Biochemist: The target is an AsnC family transcriptional regulator from Pseudomonadota, possibly one domain of it: MANATLADHVGLSPSACLRRVAKLRESGVIRKTVAVIDPALVGRPLTAVINLEFHRHGNRYRQDFIKKVRTLEAVRQCYLVTGEVTGVLVLHMRDMAEYTALCETLFDADDNIVWYRTYIATEILKDEVGVAL

The starting binder is a nanobody: QVQLQESGGGLVQPGGSLRLSCAASGSLSDDNIMGWYRQTPGNQRELVATISTEGITNYADSLKGRFTISRENAENTVYLQMNSLKPEDTAIYYCKYEQEIAEFAIRNYWGQGTQVTVSS

Co-folded model of the target and the binder:
Amino acid sequence: MANATLADHVGLSPSACLRRVAKLRESGVIRKTVAVIDPALVGRPLTAVINLEFHRHGNRYRQDFIKKVRTLEAVRQCYLVTGEVTGVLVLHMRDMAEYTALCETLFDADDNIVWYRTYIATEILKDEVGVAL
Amino acid sequence: QVQLQESGGGLVQPGGSLRLSCAASGSLSDDNIMGWYRQTPGNQRELVATISTEGITNYADSLKGRFTISRENAENTVYLQMNSLKPEDTAIYYCKYEQEIAEFAIRNYWGQGTQVTVSS
């Protein structure tokens, strides 16, 4: 979204919008600007949510897992959570063959993963990037 | 719970052979995947081979041809025949039992490992 368009949306002049955006980036409120793309239009129509449990807790026991999650493009979100589940991943993939390969890479050799369960999305009702301003 | 008992590891000279076995007991499923992974110090476990109850196998590319996985379903036992062993094959070999507890839900069990050492 261009600054002039954003300025109209929020009722600011273009120059005031530029100064406000610059302040937000300086403070770390805005970390980066990205394009929002429909995954199906780029050939990644398969969306899955994966729940998992780790044996050992603490980041020192899952450094390789964290590295893989951060580098694999199909992994769009990963959360460490409270409760019986330890982690939740959101994936956008081309097909089930990619899903199988990702499970082998992410989970099957990792002795710190007790179990994982995959939920294949049949319909995406809301999929919004970022936070509401 | 599933318990895994590995055996067949040991010391062997280069070019030699070993046969690993792993027997599963406890709360077993009719449909599962058993397999072998190996680990050297400072590295993650790596796939060696897996086999389903239907006999579908999957091998690490670099090991196909030298290693053969097989299973005996009546005894819930998996075997790894390792031929033409090289010093690079030295590792702890772990049995894995992979249980599908529901569609798309996988629970993992690992054995304690058996040491394979290839040296002259």

How does it sit?

Structural biologist: All structures and binding outcomes here are computed predictions, not measurements. Numbering runs sequentially along each chain. The binder's CDR3 lies along a target strand, with Phe104, Ile106 and Asn108 making backbone hydrogen bonds to target Thr118, Tyr116 and Val114. Framework residues Tyr37, Arg45 and Trp110 meet the target's acidic loop around Asp108 and Asp111, while Gln44 reaches a target helix at Asp64 and Lys68.

Biochemist: Do the binder mutations Ile101Tyr/Ala102Glu/Ile106Met push affinity up or down?

Structural biologist: Down, by prediction. Tyr101 packs against target Arg117 and Glu102 forms a salt bridge with it, where both predecessors only grazed it. Met106 keeps the contacts with target Tyr116. Binder Asn108 loses a hydrogen bond to the backbone of target Ile113, but the contacts don't clearly explain the decline.

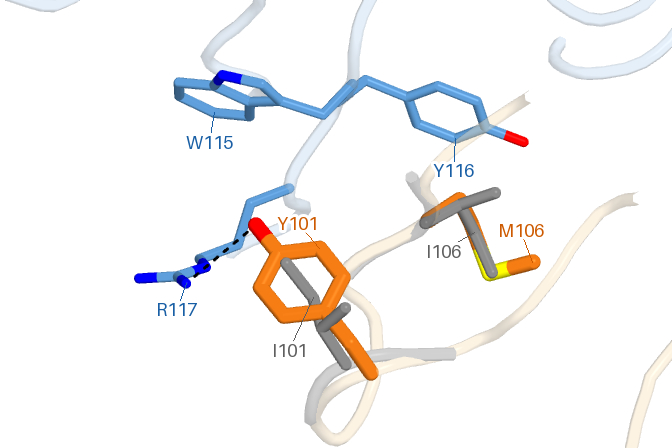
Ile106Met and Ile101Tyr near target Trp115, Tyr116 and Arg117, with old side chains gray, new ones orange and target residues blue. Dashes in these pictures mark polar contacts in a single prediction; the text counts only contacts that most of the models share.

Biochemist: With Phe104Ser, would the complex be more or less stable?

Structural biologist: Less stable, in the model. Phe104 packs against target Met96 and Thr118, whereas serine only brushes the strand. The backbone bond to Thr118 goes, as does the bond to target Ile113. This spot probably needs hydrophobic bulk.

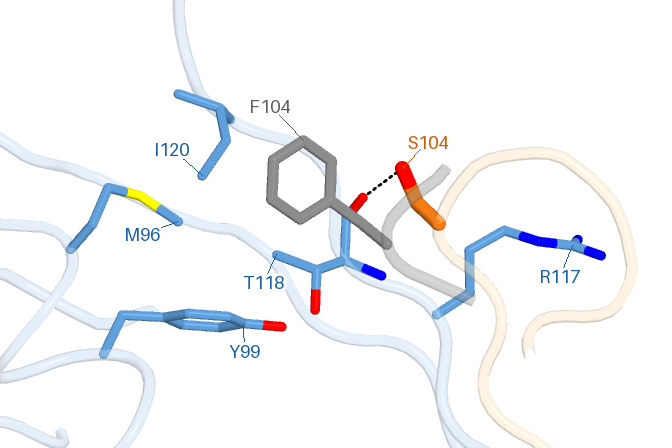
Phe104Ser with target Met96, Tyr99, Thr118 and Ile120.

Biochemist: Arg107Leu would impair recognition of the target. True?

Structural biologist: True, and severely: the prediction no longer settles on a reliable pose. Binder Arg107 rests against target Trp115, so I suspect a cation–aromatic attraction that leucine cannot supply.

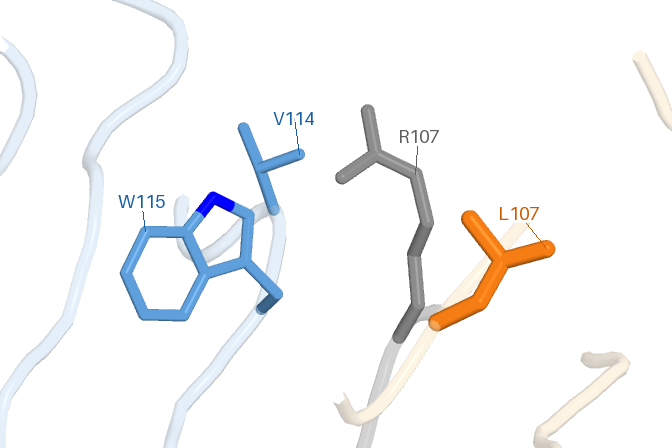
Arg107Leu laid onto the earlier design's pose, beside target Val114 and Trp115.

Biochemist: Does Ala105Tyr retain less affinity than the starting design?

Structural biologist: No, it is predicted to hold more. Alanine touches only target Arg117, while tyrosine reaches Trp115 too, plausibly covering more of the strand's surface. The Ile113 bond disappears here as well, so it seems dispensable. This becomes the working design.

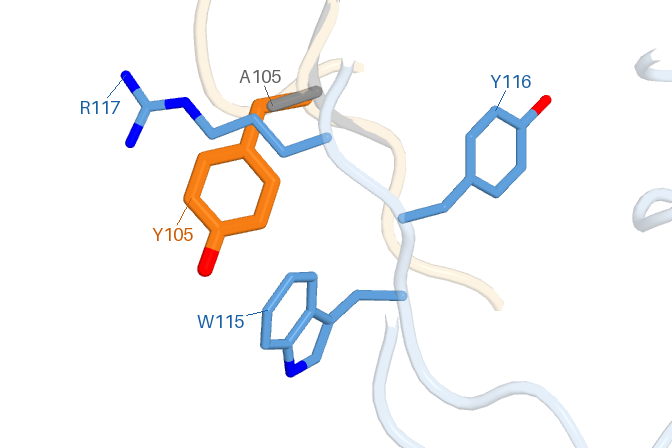
Ala105Tyr with target Trp115, Tyr116 and Arg117.

Biochemist: What's the likely effect of Phe104Leu/Ile106Leu on that design?

Structural biologist: Likely a loss in predicted binding. In the working design, Phe104 touches target Met96, Tyr99, Thr118 and Ile120; leucine keeps only the latter two. Leu106 preserves the contacts with target Tyr116, and binder Gln44 stops packing against target Asp64. Thinner packing may matter, but neither mutation is isolated.

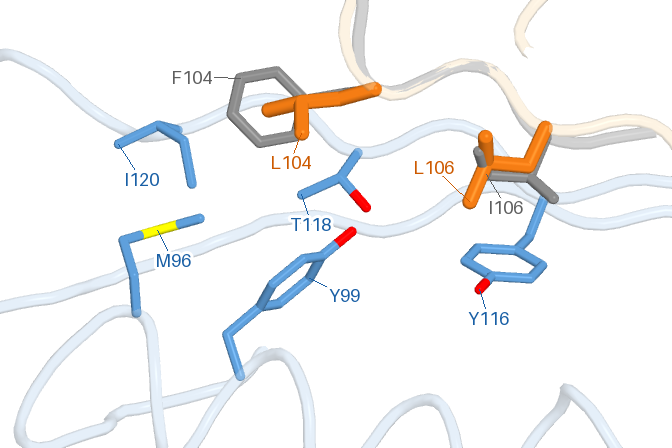
Phe104Leu/Ile106Leu with target Met96, Tyr99, Tyr116, Thr118 and Ile120.

Biochemist: Which way would you expect Glu100Lys/Asn108His to move affinity?

Structural biologist: Up, the model says. Binder His108 keeps the backbone bond to target Val114 and adds packing against target Phe107 and Tyr116, aromatic neighbours that should suit its ring. Position 100 makes no lasting contact either way, though its charge reversal could contribute. Both mutations join the working design.

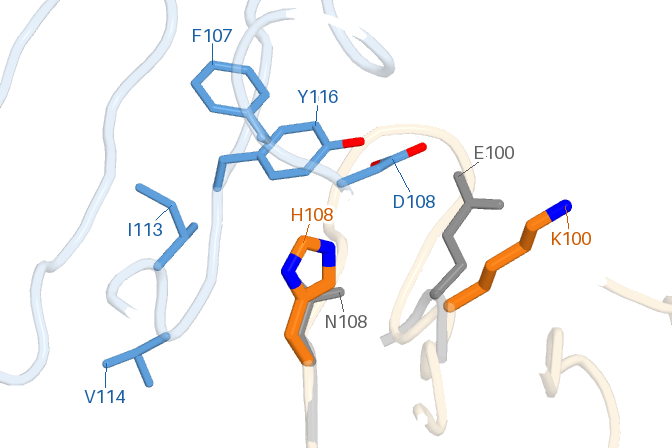
Asn108His and Glu100Lys, with target Phe107, Asp108, Val114 and Tyr116.

Biochemist: Would Ser52Thr make the complex more or less stable?

Structural biologist: About equally stable, as modelled. Neither side chain at this CDR2 position engages the target consistently, and the working design keeps serine.

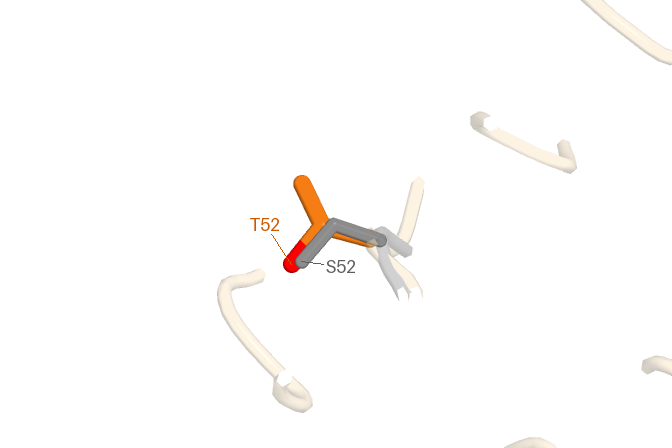
Ser52Thr, with no target residue close enough to draw.

Biochemist: Suppose I say Phe104Asp/Tyr105Phe/Arg107Ile impairs recognition. Is that true?

Structural biologist: True; predicted recognition falls sharply, with no dependable pose. Aspartate brings charge to a largely hydrophobic patch, position 105 loses its hydroxyl, and the arginine against target Trp115 is gone. That last change might suffice, judging by Arg107Leu.

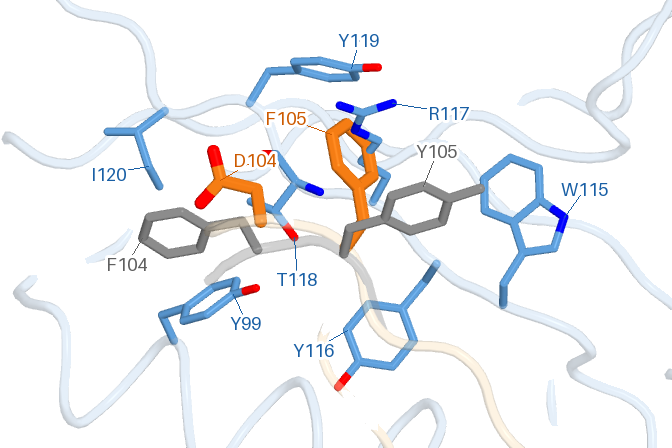
Phe104Asp and Tyr105Phe laid onto the earlier design's pose, near target Tyr99, Trp115, Arg117, Thr118 and Ile120.

Biochemist: Does Lys96His/His108Ile retain less affinity than the working design?

Structural biologist: Yes, it is expected to retain less. Binder His96 still bonds to the backbone of target Asp108 but lacks lysine's salt bridge to it. Binder Ile108 holds on to target Val114 and Tyr116 but loses target Phe107. Either loss could be responsible.

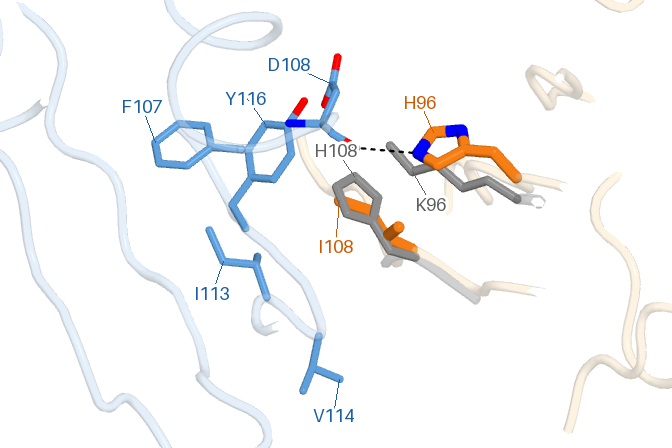
His108Ile and Lys96His, with target Phe107, Asp108, Val114 and Tyr116.

Biochemist: What is Glu98Gln/Phe104Leu/Ile106Tyr likely to do?

Structural biologist: Likely a gain in modelled binding. Binder Glu98 sits near the like-charged target Asp108, and glutamine replaces that presumed repulsion with a hydrogen bond. Leu104 gives up target Met96 but keeps Tyr99, Thr118 and Ile120. Tyr106 retains the backbone bond and packing with target Tyr116, now between two aromatic residues. Leu104 also appeared in a weaker variant, so its partners may drive the gain, but I can't separate them. All three enter the working design.

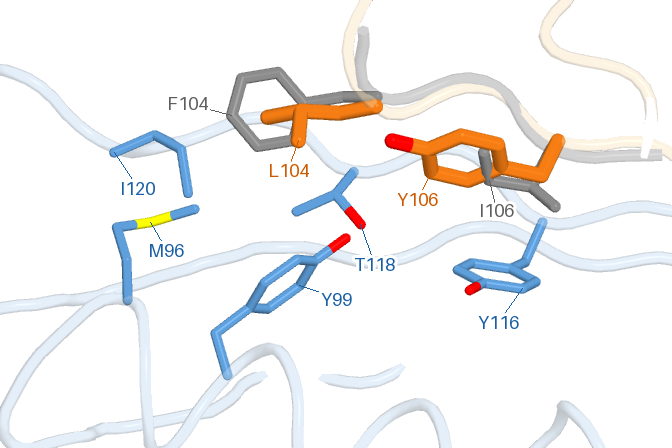
Phe104Leu and Ile106Tyr, with target Met96, Tyr99, Tyr116, Thr118 and Ile120.

Biochemist: Your opinion on Thr53Ser: affinity up or down?

Structural biologist: Neither direction, it seems from the prediction. This CDR2 position has no persistent target contact before or after, and threonine stays.

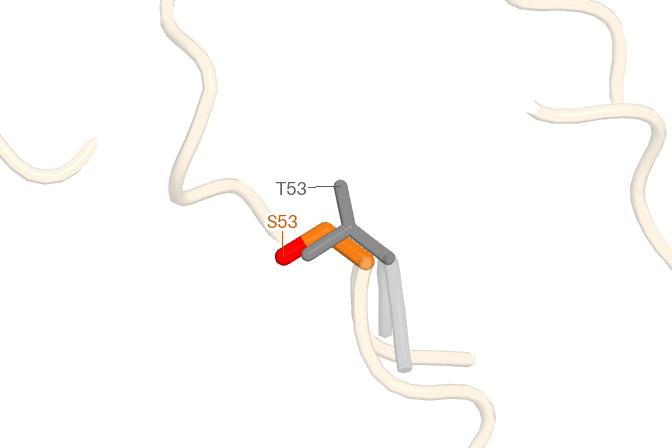
Thr53Ser, with no target residue near enough to show.

Biochemist: If Leu104Asn/Tyr105Trp went in, would the complex be more or less stable?

Structural biologist: Less stable, as computed. Polar Asn104 keeps target Thr118 but loses Tyr99 and Ile120, consistent with a hydrophobic preference there. Trp105, though larger than tyrosine, touches only target Arg117 and gives up Trp115.

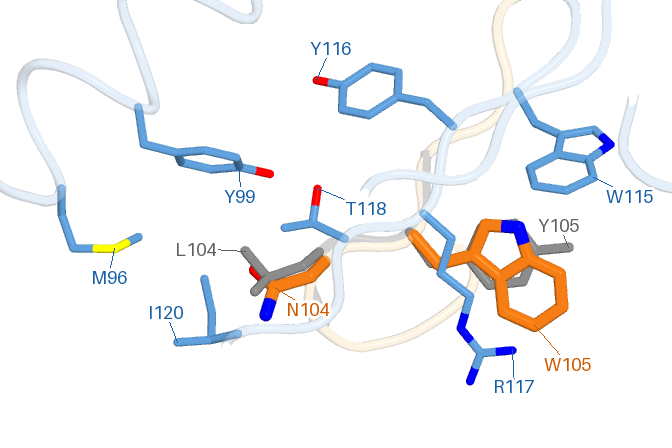
Leu104Asn/Tyr105Trp with target Tyr99, Trp115, Arg117, Thr118 and Ile120.

Biochemist: True or false: Tyr106Ala/Arg107Gln would impair recognition?

Structural biologist: True, by a wide predicted margin. Ala106 still bonds to and touches target Tyr116. Gln107 still meets target Trp115, and trades arginine's packing on Val114 for a hydrogen bond to its backbone. Elsewhere, binder Gln98 loses its bond to target Asp108, and binder Trp110 leaves target Ala109. Much of the contact pattern survives, so the missing ring area and positive charge may be what count.

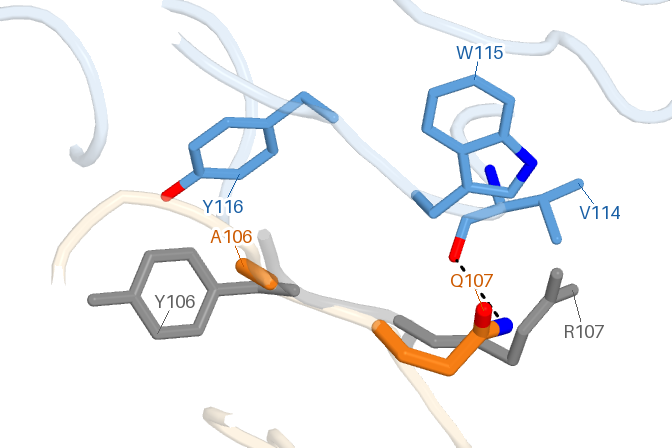
Tyr106Ala/Arg107Gln with target Val114, Trp115 and Tyr116.

Biochemist: Does Lys96Arg/Leu104Glu/Arg107Asp keep less affinity than the working design?

Structural biologist: Yes, far less is predicted, and the binder cannot be placed with confidence. Arg96 preserves the charge that pairs with target Asp108, but acids replace both the leucine against target Tyr99 and Ile120 and the arginine against Trp115. I suspect the acids, though Arg96 can't be judged separately.

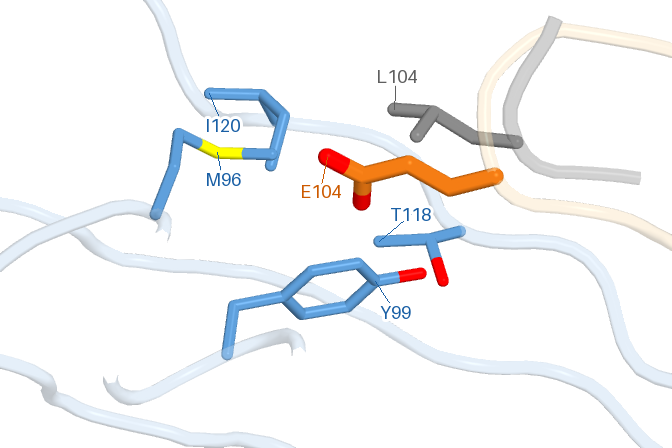
Leu104Glu laid onto the earlier design's pose, with target Met96, Tyr99, Thr118 and Ile120.

Biochemist: And the likely effect of Tyr105Met/Tyr106Glu?

Structural biologist: Likely a loss, according to the model. Met105 still contacts target Trp115 and Arg117. Glu106 keeps tyrosine's contacts with target Tyr116 and even adds a hydrogen bond, but it brings negative charge close to target Asp108, and binder Gln98 loses its bond there. Repulsion may outweigh the new bond, and losing both rings could also hurt.

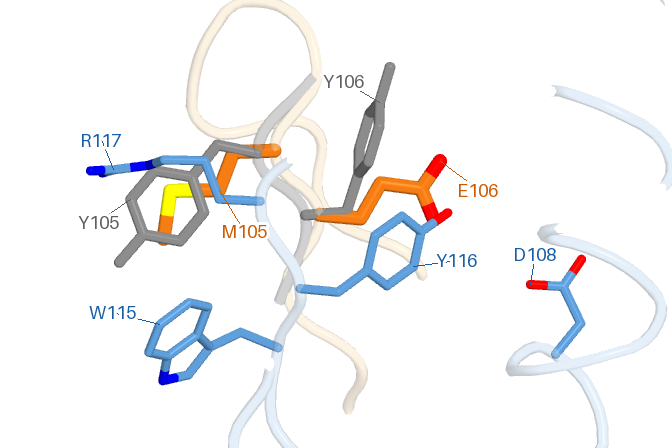
Tyr106Glu and Tyr105Met, with target Asp108, Trp115, Tyr116 and Arg117.

Biochemist: Which design comes out best across the rounds?

Structural biologist: The one carrying Glu98Gln/Glu100Lys/Phe104Leu/Ala105Tyr/Ile106Tyr/Asn108His. It is predicted to bind far better than the start, with a confidently modelled interface. Its sequence is: QVQLQESGGGLVQPGGSLRLSCAASGSLSDDNIMGWYRQTPGNQRELVATISTEGITNYADSLKGRFTISRENAENTVYLQMNSLKPEDTAIYYCKYQQKIAELYYRHYWGQGTQVTVSS

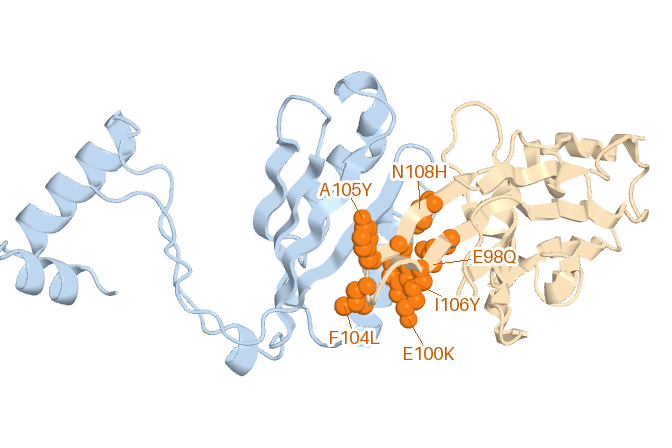
The whole final complex, with the target pale blue, the binder pale orange and side chains that differ from the start as orange spheres.

Biochemist: So what does this target want from a binder?

Structural biologist: The predictions favor a CDR3 paired with the target strand through backbone bonds from binder positions 104, 106 and 108. They favor phenylalanine or leucine at 104, toward target Tyr99 and Ile120; tyrosine at 105, spanning target Trp115 and Arg117; and arginine at 107, against Trp115. Tyr106 and His108 suit the aromatic surface around target Tyr116, though each arrived alongside other mutations.

Facing target Asp108, the best design has positive Lys96 and neutral Gln98. Framework Tyr37, Gln44, Arg45 and Trp110 remain in contact but were never varied, and conservative CDR2 changes make little difference.

The predictions argue against small, polar or charged residues at 104, acids near target Asp108 and, above all, replacing binder Arg107: every variant lacking it is predicted to bind far worse.